The target is a nuclear transport factor 2 family protein from an unclassified Paraburkholderia.

Target sequence: MSEATAICELATRFFDAIETGNVQDVEACFSHDAVVWHNFDDLEQHWTKIVPTLAGMIERISDRRYSNRRLVPFSGGFVQQHLLSGVRKDGVRVSLTAALIAEVKDNRITRIDEYIDSAQIPAFLVQV

Starting binder: SSPQDAWAALSEDDKARVWDIVREHGDSGDVDAFLAALTEFANGDPEQGRHIYRSLMRDFFSQ

Folding the sequences together gives this model.
Amino acid sequence: MSEATAICELATRFFDAIETGNVQDVEACFSHDAVVWHNFDDLEQHWTKIVPTLAGMIERISDRRYSNRRLVPFSGGFVQQHLLSGVRKDGVRVSLTAALIAEVKDNRITRIDEYIDSAQIPAFLVQV
Amino acid sequence: SSPQDAWAALSEDDKARVWDIVREHGDSGDVDAFLAALTEFANGDPEQGRHIYRSLMRDFFSQ
């Protein structure tokens, strides 16, 4: 299996796990020291700090879909652009666009830099 | 306080006011109006308004 094919399979597993709500499969994609950075807070956090936030989103936002996936592997990582959508507990469908750059070593994600259209995030936070 | 702590540092009454801002502006797609409302909440300090937003996103989905 080529490096590019293995990286694409890892990326697909990662986002598919979020769609299905399988937090254990998300955790399994990270290396021990993996960090995640987001453009909106400019903060590197160990993945163990990010997974509870992701689990909270999974609990509150149903029917999650990563659509329009444009996945491009490179040596040691991948880029993906996508639309993330889901349904709030009040039934409203919300979406955001994002692009991320991931570093990969030994078939594990070692870093994610994620750029989110932060104008779209408040709709995800609305509570009824 | 640090940007990471801005939401957590708010009183329960102040958190309720921020949730009203989110309910009022969250569905509009008008980020300028949303950030302007947070700036007004933060007594005209736009940096503090942004800190509240950033820490709210992180803390909202945590246990």

Every structure and outcome here is computed, and none has been confirmed by experiment.

## Variant 1: Y53K, F60Y

If Y53K and F60Y are introduced, the predicted verdict is a large loss of binding. In the binder's helix 3, Tyr53 hydrogen-bonds to the backbone of target Ser118 and packs on target Pro122, while Phe60 rests on target Leu125. Both edits add polarity at nonpolar contacts, but no reliable pose emerges to show which matters. The start remains the working design.

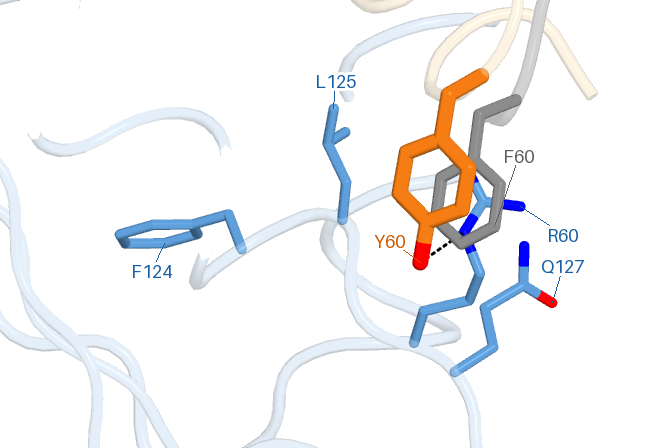
F60Y near target Arg60, Phe124 and Leu125, with the old side chain gray, the new one orange and target residues blue. The close-ups each come from a single predicted structure, whose polar contacts are dashed; the discussion ignores those that don't recur across predictions.

## Variant 2: G26W, R58L

Against the working design, the G26W/R58L variant loses heavily on predicted affinity. Binder Gly26, in helix 1, makes a backbone-to-backbone hydrogen bond with target Ala123, and so close an approach may leave no room for tryptophan. Binder Arg58 also gives up the long side chain that lies against target Gln45. The variant's placement is uncertain.

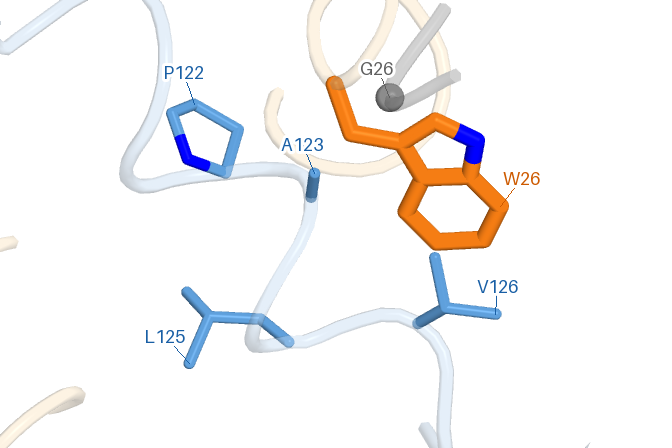
G26W near target Pro122, Ala123 and Val126.

## Variant 3: W19H, G26T

With W19H and G26T, the binder likely ranks far below the working design and has no well-defined pose. Histidine shrinks the helix 1 ring that packs on target Gln127. Threonine is small but branches next to the backbone, so it could still crowd target Ala123.

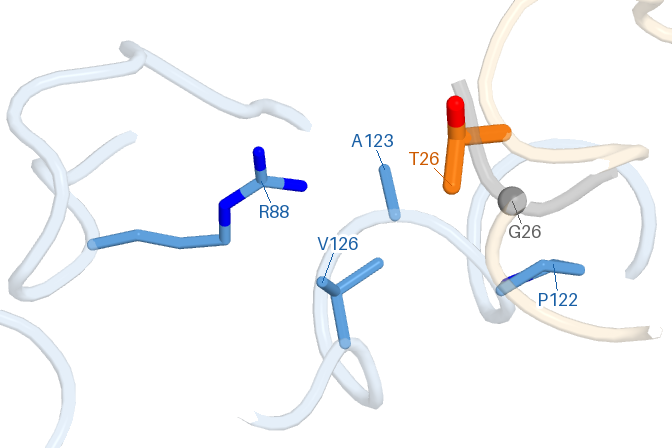
G26T near target Arg88, Ala123 and Val126.

## Variant 4: G26W, R54K

Introducing G26W with R54K is predicted to impair binding severely, again without a dependable pose. Binder Arg54, in helix 3, hydrogen-bonds to the backbone of target Phe40 and packs on that residue and target Asp41. Lysine keeps the charge, so I suspect the recurring Trp26, though neither edit is isolated.

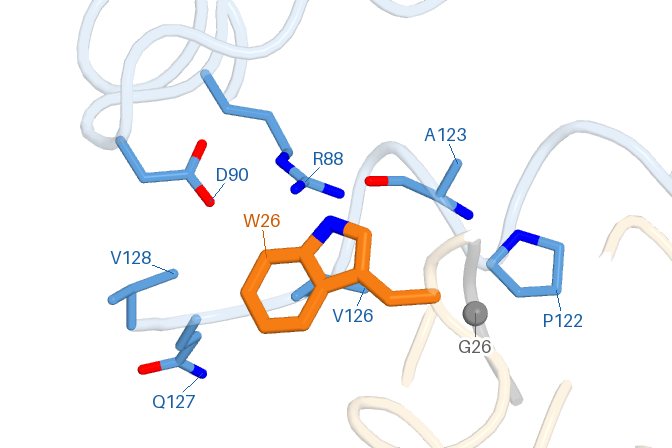
G26W near target Arg88, Ala123 and Val126, with the variant laid onto the earlier design's pose.

## Variant 5: W19Q, R23T

The W19Q/R23T variant beats the working design on predicted affinity. Binder Gln19 packs on target Gln127 as tryptophan did, and position 23 only grazes target Val126 and Gln127 either way. Binder Arg58 picks up target Leu43, but these small shifts don't clearly explain the gain. Both edits carry forward.

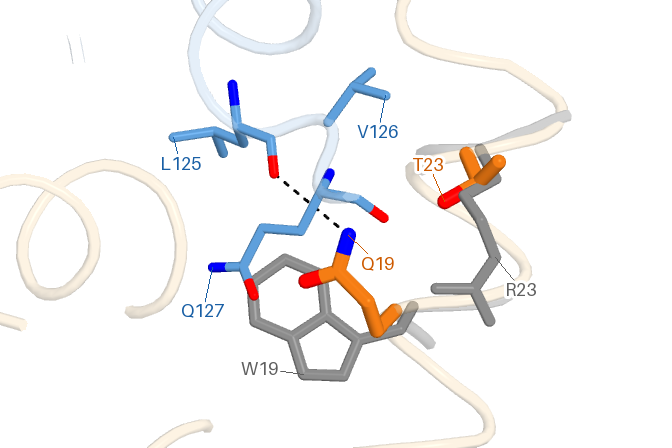
W19Q and R23T near target Leu125, Val126 and Gln127.

## Variant 6: D27V, L56F

With D27V and L56F, expected binding falls far below that of the working design. Binder Asp27, in the loop after helix 1, forms a salt bridge with target Arg88 that valine cannot make. Phenylalanine also adds bulk where binder Leu56 meets target Leu125. The model cannot place this variant reliably, and either edit could be responsible.

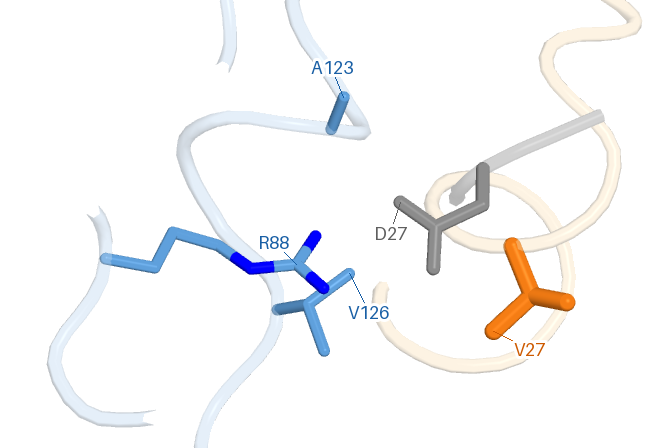
D27V near target Arg88, Ala123 and Val126.

## Variant 7: F60E, S62Y

If F60E and S62Y go in, the predicted verdict is little change. Binder Glu60 keeps the backbone hydrogen bond to target Arg60 and the contact with target Leu125, but stops packing on that arginine. In the binder's tail, Ser62 hardly touches the target, whereas Tyr62 reaches target Ile18, Thr53 and Leu54. Gains and losses may cancel, and neither edit is kept.

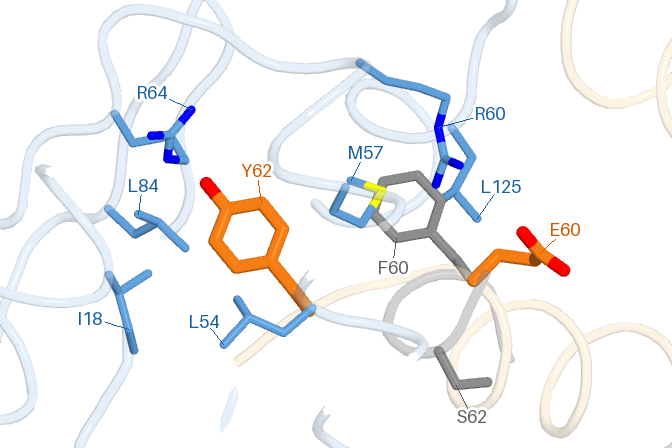
S62Y and F60E near target Ile18, Leu54, Arg60 and Leu125, with the old binder laid onto the new pose.

## Variant 8: Q19M, R58D

Against the working design, Q19M with R58D loses badly on predicted affinity and yields no trustworthy pose. Binder Arg58 now forms a salt bridge with target Asp41 and packs on target Leu43 and Gln45. Aspartate would set two negative charges together, a likelier problem than methionine beside target Gln127.

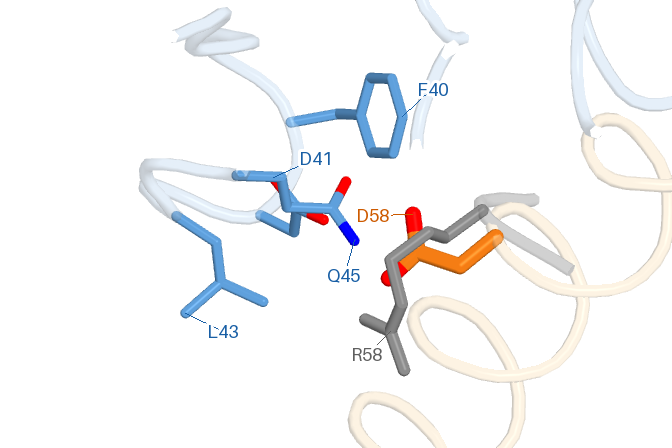
R58D near target Asp41, Leu43 and Gln45, with the variant laid onto the earlier design's pose.

## Variant 9: V31M, S62N

With V31M and S62N, the binder likely ranks alongside the working design. In helix 2, Met31 covers target Ala119 just as valine does, and binder Asn62 settles against target Pro52. The extra length seems to buy little, and neither edit stays.

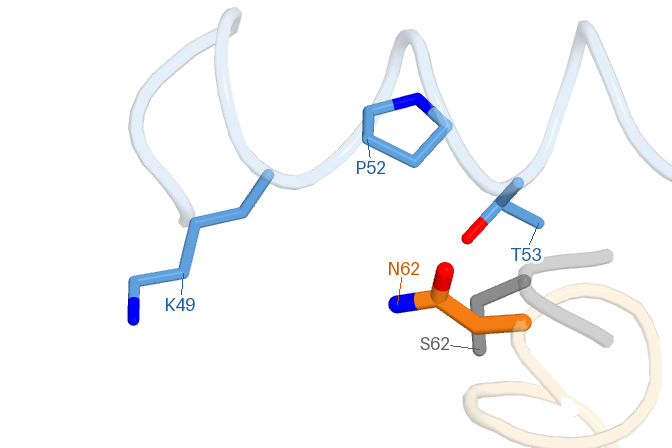
S62N near target Lys49, Pro52 and Thr53.

## Variant 10: Q19W, M57L

Introducing Q19W and M57L gives a large predicted impairment. Binder Met57, in helix 3, packs on target Phe40, Ser118 and Ile121, and leucine is similarly nonpolar but branched. Trp19 restores the starting residue near target Gln127, now alongside binder Thr23. With no settled pose, the contacts offer no explanation.

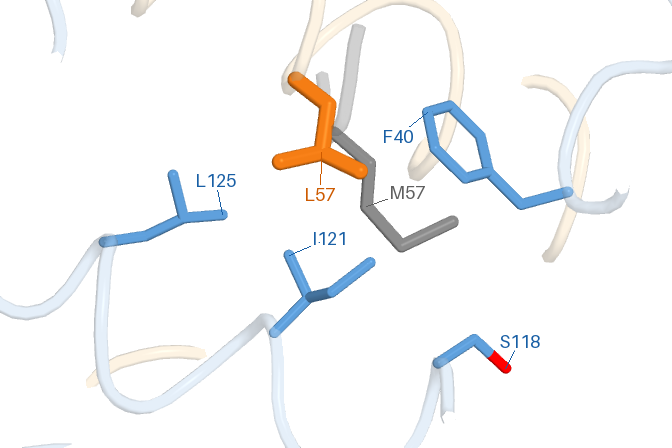
M57L near target Phe40, Ser118 and Ile121.

## Variant 11: M57L, S62L

The M57L/S62L variant wins on predicted affinity against the working design. Binder Leu57 keeps target Phe40 and Ile121 and trades Ser118 for Pro122, while binder Leu62 packs on target Pro52 and Thr53. Added nonpolar contact may outweigh the loss of binder Tyr53's hydrogen bond to target Ser118. Leu57 evidently can fit, so it alone doesn't explain the previous result. Both edits join the working design.

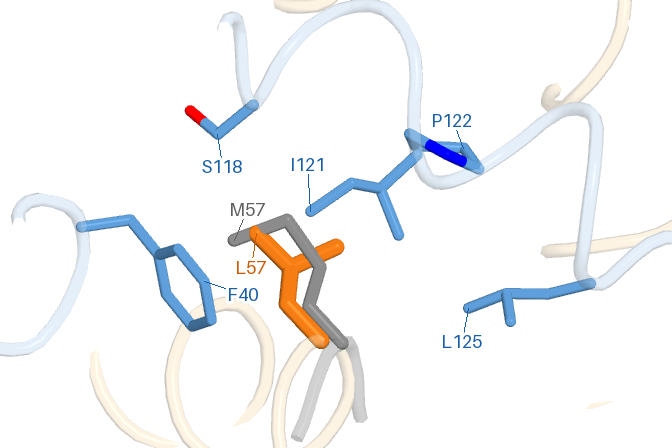
M57L near target Phe40, Ile121 and Pro122.

## Variant 12: Q4I, R54K, F61W

With Q4I, R54K and F61W, the binder is expected to bind about as well as the working design. Binder Ile4 still meets target Leu43, and position 54 now barely reaches the target as either residue. In the tail, Trp61 keeps phenylalanine's partners, including target Met57, Ile61, Phe124 and Leu125. That patch seems to accept a larger ring without rewarding it. None of the edits is kept.

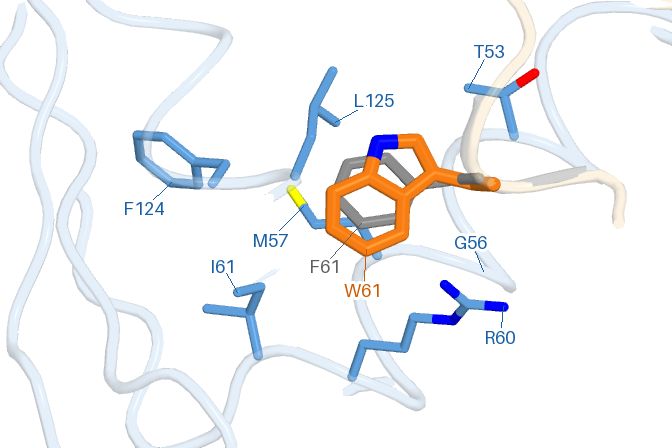
F61W near target Met57, Ile61, Phe124 and Leu125.

## Variant 13: F34L, L57F, F61H

If F34L, L57F and F61H are introduced, predicted binding drops sharply. Binder Leu34 still touches target Pro122, but binder Phe57 loses it. His61 keeps only target Thr53, and neighboring Leu62 loses its contacts too. A smaller, polar ring probably anchors the tail poorly, though the other edits may contribute.

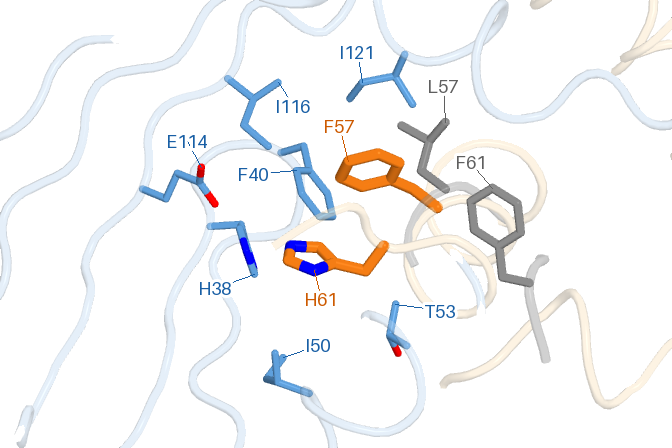
F61H and L57F near target Phe40, Thr53 and Ile121, with the old binder laid onto the new pose.

## Variant 14: L56W, F60Y, L62D

Against the working design, the L56W/F60Y/L62D variant loses by a wide margin on predicted affinity. Binder Leu56 and Phe60 both rest on target Leu125, so enlarging them together may crowd it. Asp62 puts a charge where leucine packs on target Pro52 and Thr53. No credible pose is available to separate these possibilities.

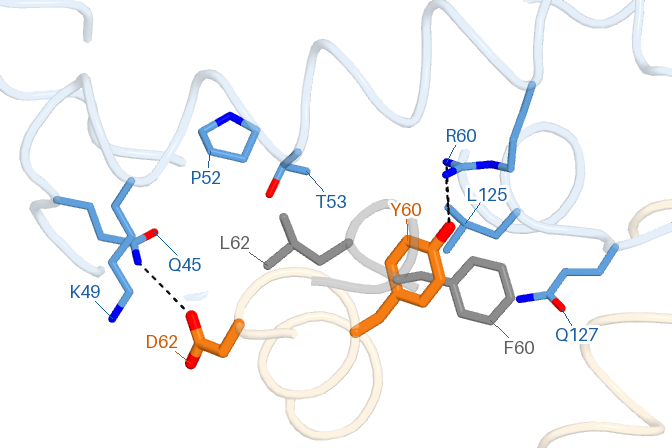
F60Y and L62D near target Pro52, Thr53, Arg60 and Leu125.

## Variant 15: Q19Y, F61N

With Q19Y and F61N, the binder likely ranks far below the working design. Binder Tyr19 still packs on target Gln127 but lacks glutamine's hydrogen bond to it. Binder Asn61 retains only target Gly56 from phenylalanine's broad patch. As with histidine, this suggests position 61 needs a large hydrophobic side chain.

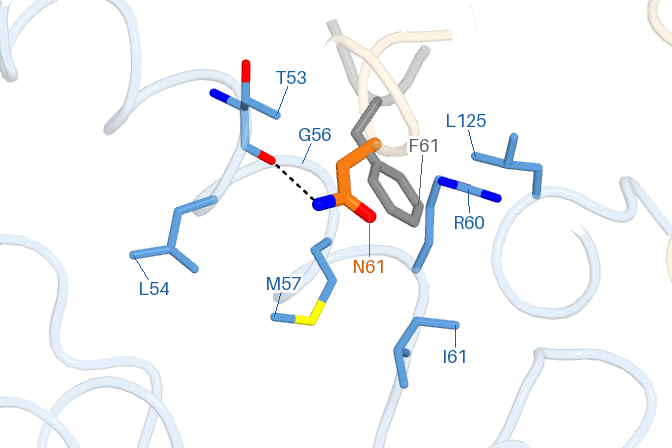
F61N near target Gly56, Met57, Ile61 and Leu125.

## Variant 16: G26M, R58N

Introducing G26M and R58N is predicted to weaken binding greatly, leaving the pose unresolved. Methionine adds bulk at the close backbone contact with target Ala123. Asparagine cannot replace binder Arg58's salt bridge to target Asp41 and is short for reaching target Phe40, Leu43 and Gln45. Either could account for the loss.

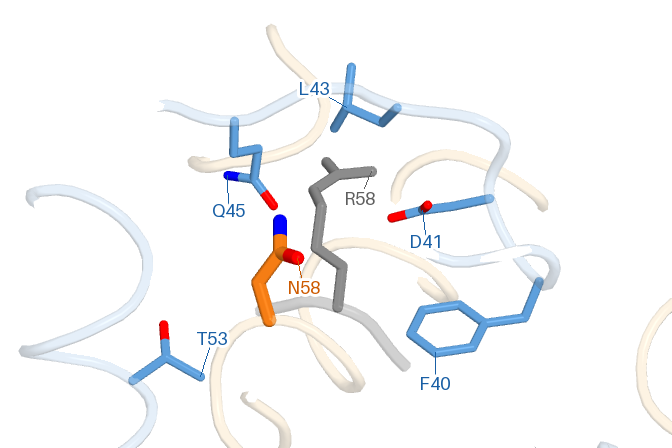
R58N near target Phe40, Asp41, Leu43 and Gln45.

## Variant 17: Q19W, T23R, Q63L

The Q19W/T23R/Q63L variant comes out ahead of the working design on predicted affinity. The helix 1 reversions give up hydrogen bonds to target Gln127 and leave only glancing contacts. At the binder's C-terminus, Gln63 barely meets the target, but Leu63 packs on target Phe14 and Ile112 and makes a backbone hydrogen bond with target Tyr66.

Binder Phe61 shifts too, leaving target Thr53, Gly56 and Arg60 for Leu84, Leu96 and Ile116 on the strands. The tail appears to settle deeper into a hydrophobic pocket, plausibly explaining the gain, although Q63L is not tested alone. All three edits carry forward.

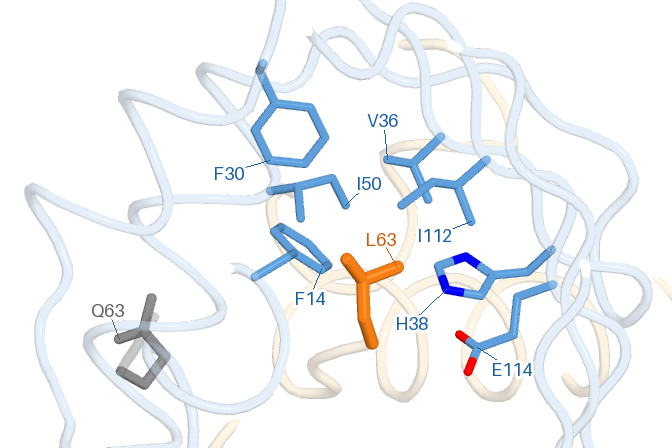
Q63L near target Phe14, Phe30 and Ile112, with the old binder laid onto the new pose.

## Variant 18: R54Y, D59A

With R54Y and D59A, the binder likely ranks level with the working design. Binder Tyr54 packs on target Phe40 in place of arginine's hydrogen bond to that backbone and contact with target Asp41. Position 59 only brushes target Thr53 either way. It looks like an even trade, and neither edit is kept.

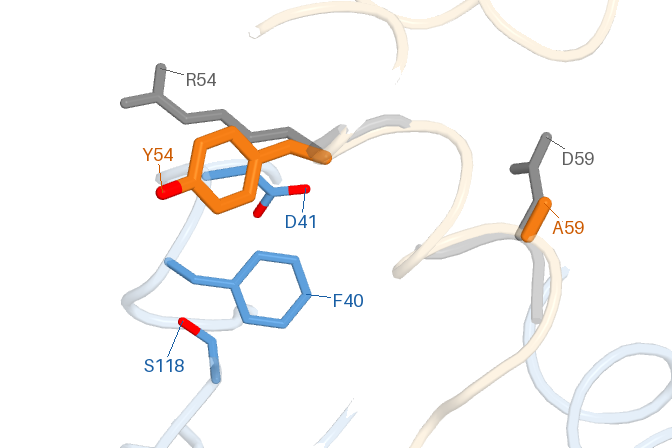
R54Y and D59A near target Phe40, Asp41 and Ser118.

## Variant 19: W7F, L62S

If W7F and L62S are introduced, the predicted verdict is improved binding. Binder position 7, in the N-terminal loop, makes no steady target contact as either residue. Binder Leu62 now packs on target Leu54, whereas Ser62 hydrogen-bonds to target His38 and touches target Ile50. With the tail seated deeper, a small polar residue may fit better here, though W7F could act indirectly. Both edits are kept.

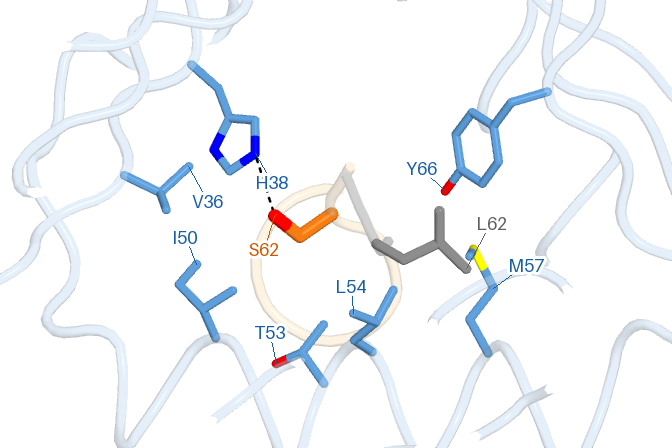
L62S near target His38, Ile50 and Leu54.

## The resulting design

Variant 19 is the best overall, with a confidently modelled interface and far better predicted binding than the start. After the reversions, it differs from the start only by W7F, M57L and Q63L.

Final binder: SSPQDAFAALSEDDKARVWDIVREHGDSGDVDAFLAALTEFANGDPEQGRHIYRSLLRDFFSL

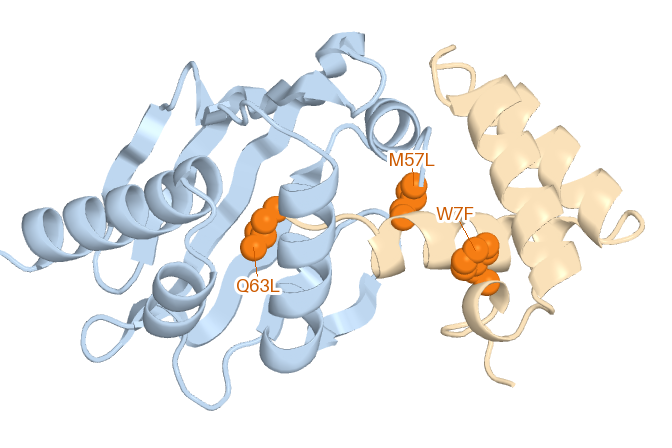
The whole final complex, with the target pale blue, the binder pale orange and side chains that differ from the start as orange spheres.

## What this target wants

The predictions favor a binder tail that reaches into the target's hydrophobic pocket. That means a large aromatic at binder position 61 against target Met57, Leu84, Leu96, Ile116 and Phe124, and leucine at 63 against target Phe14 and Ile112. Once the tail sits there, serine at 62 can hydrogen-bond to target His38.

They also favor nonpolar cover for the target's C-terminal helix, supplied by binder Val22, Val31, Phe34, Leu57 and Phe60, although glutamate at 60 is tolerated in one pairing. The polar anchors are binder Gly26's backbone against target Ala123, binder Asp27 with target Arg88, and binder Arg58 with target Asp41. Binder positions 4, 54 and 59 look more forgiving.

Avoid adding a side chain at 26, removing the charge at 27 or 58, enlarging Leu56, or making 61 small and polar. Each accompanies a large predicted loss, but always alongside other edits, so the individual causes remain inferences.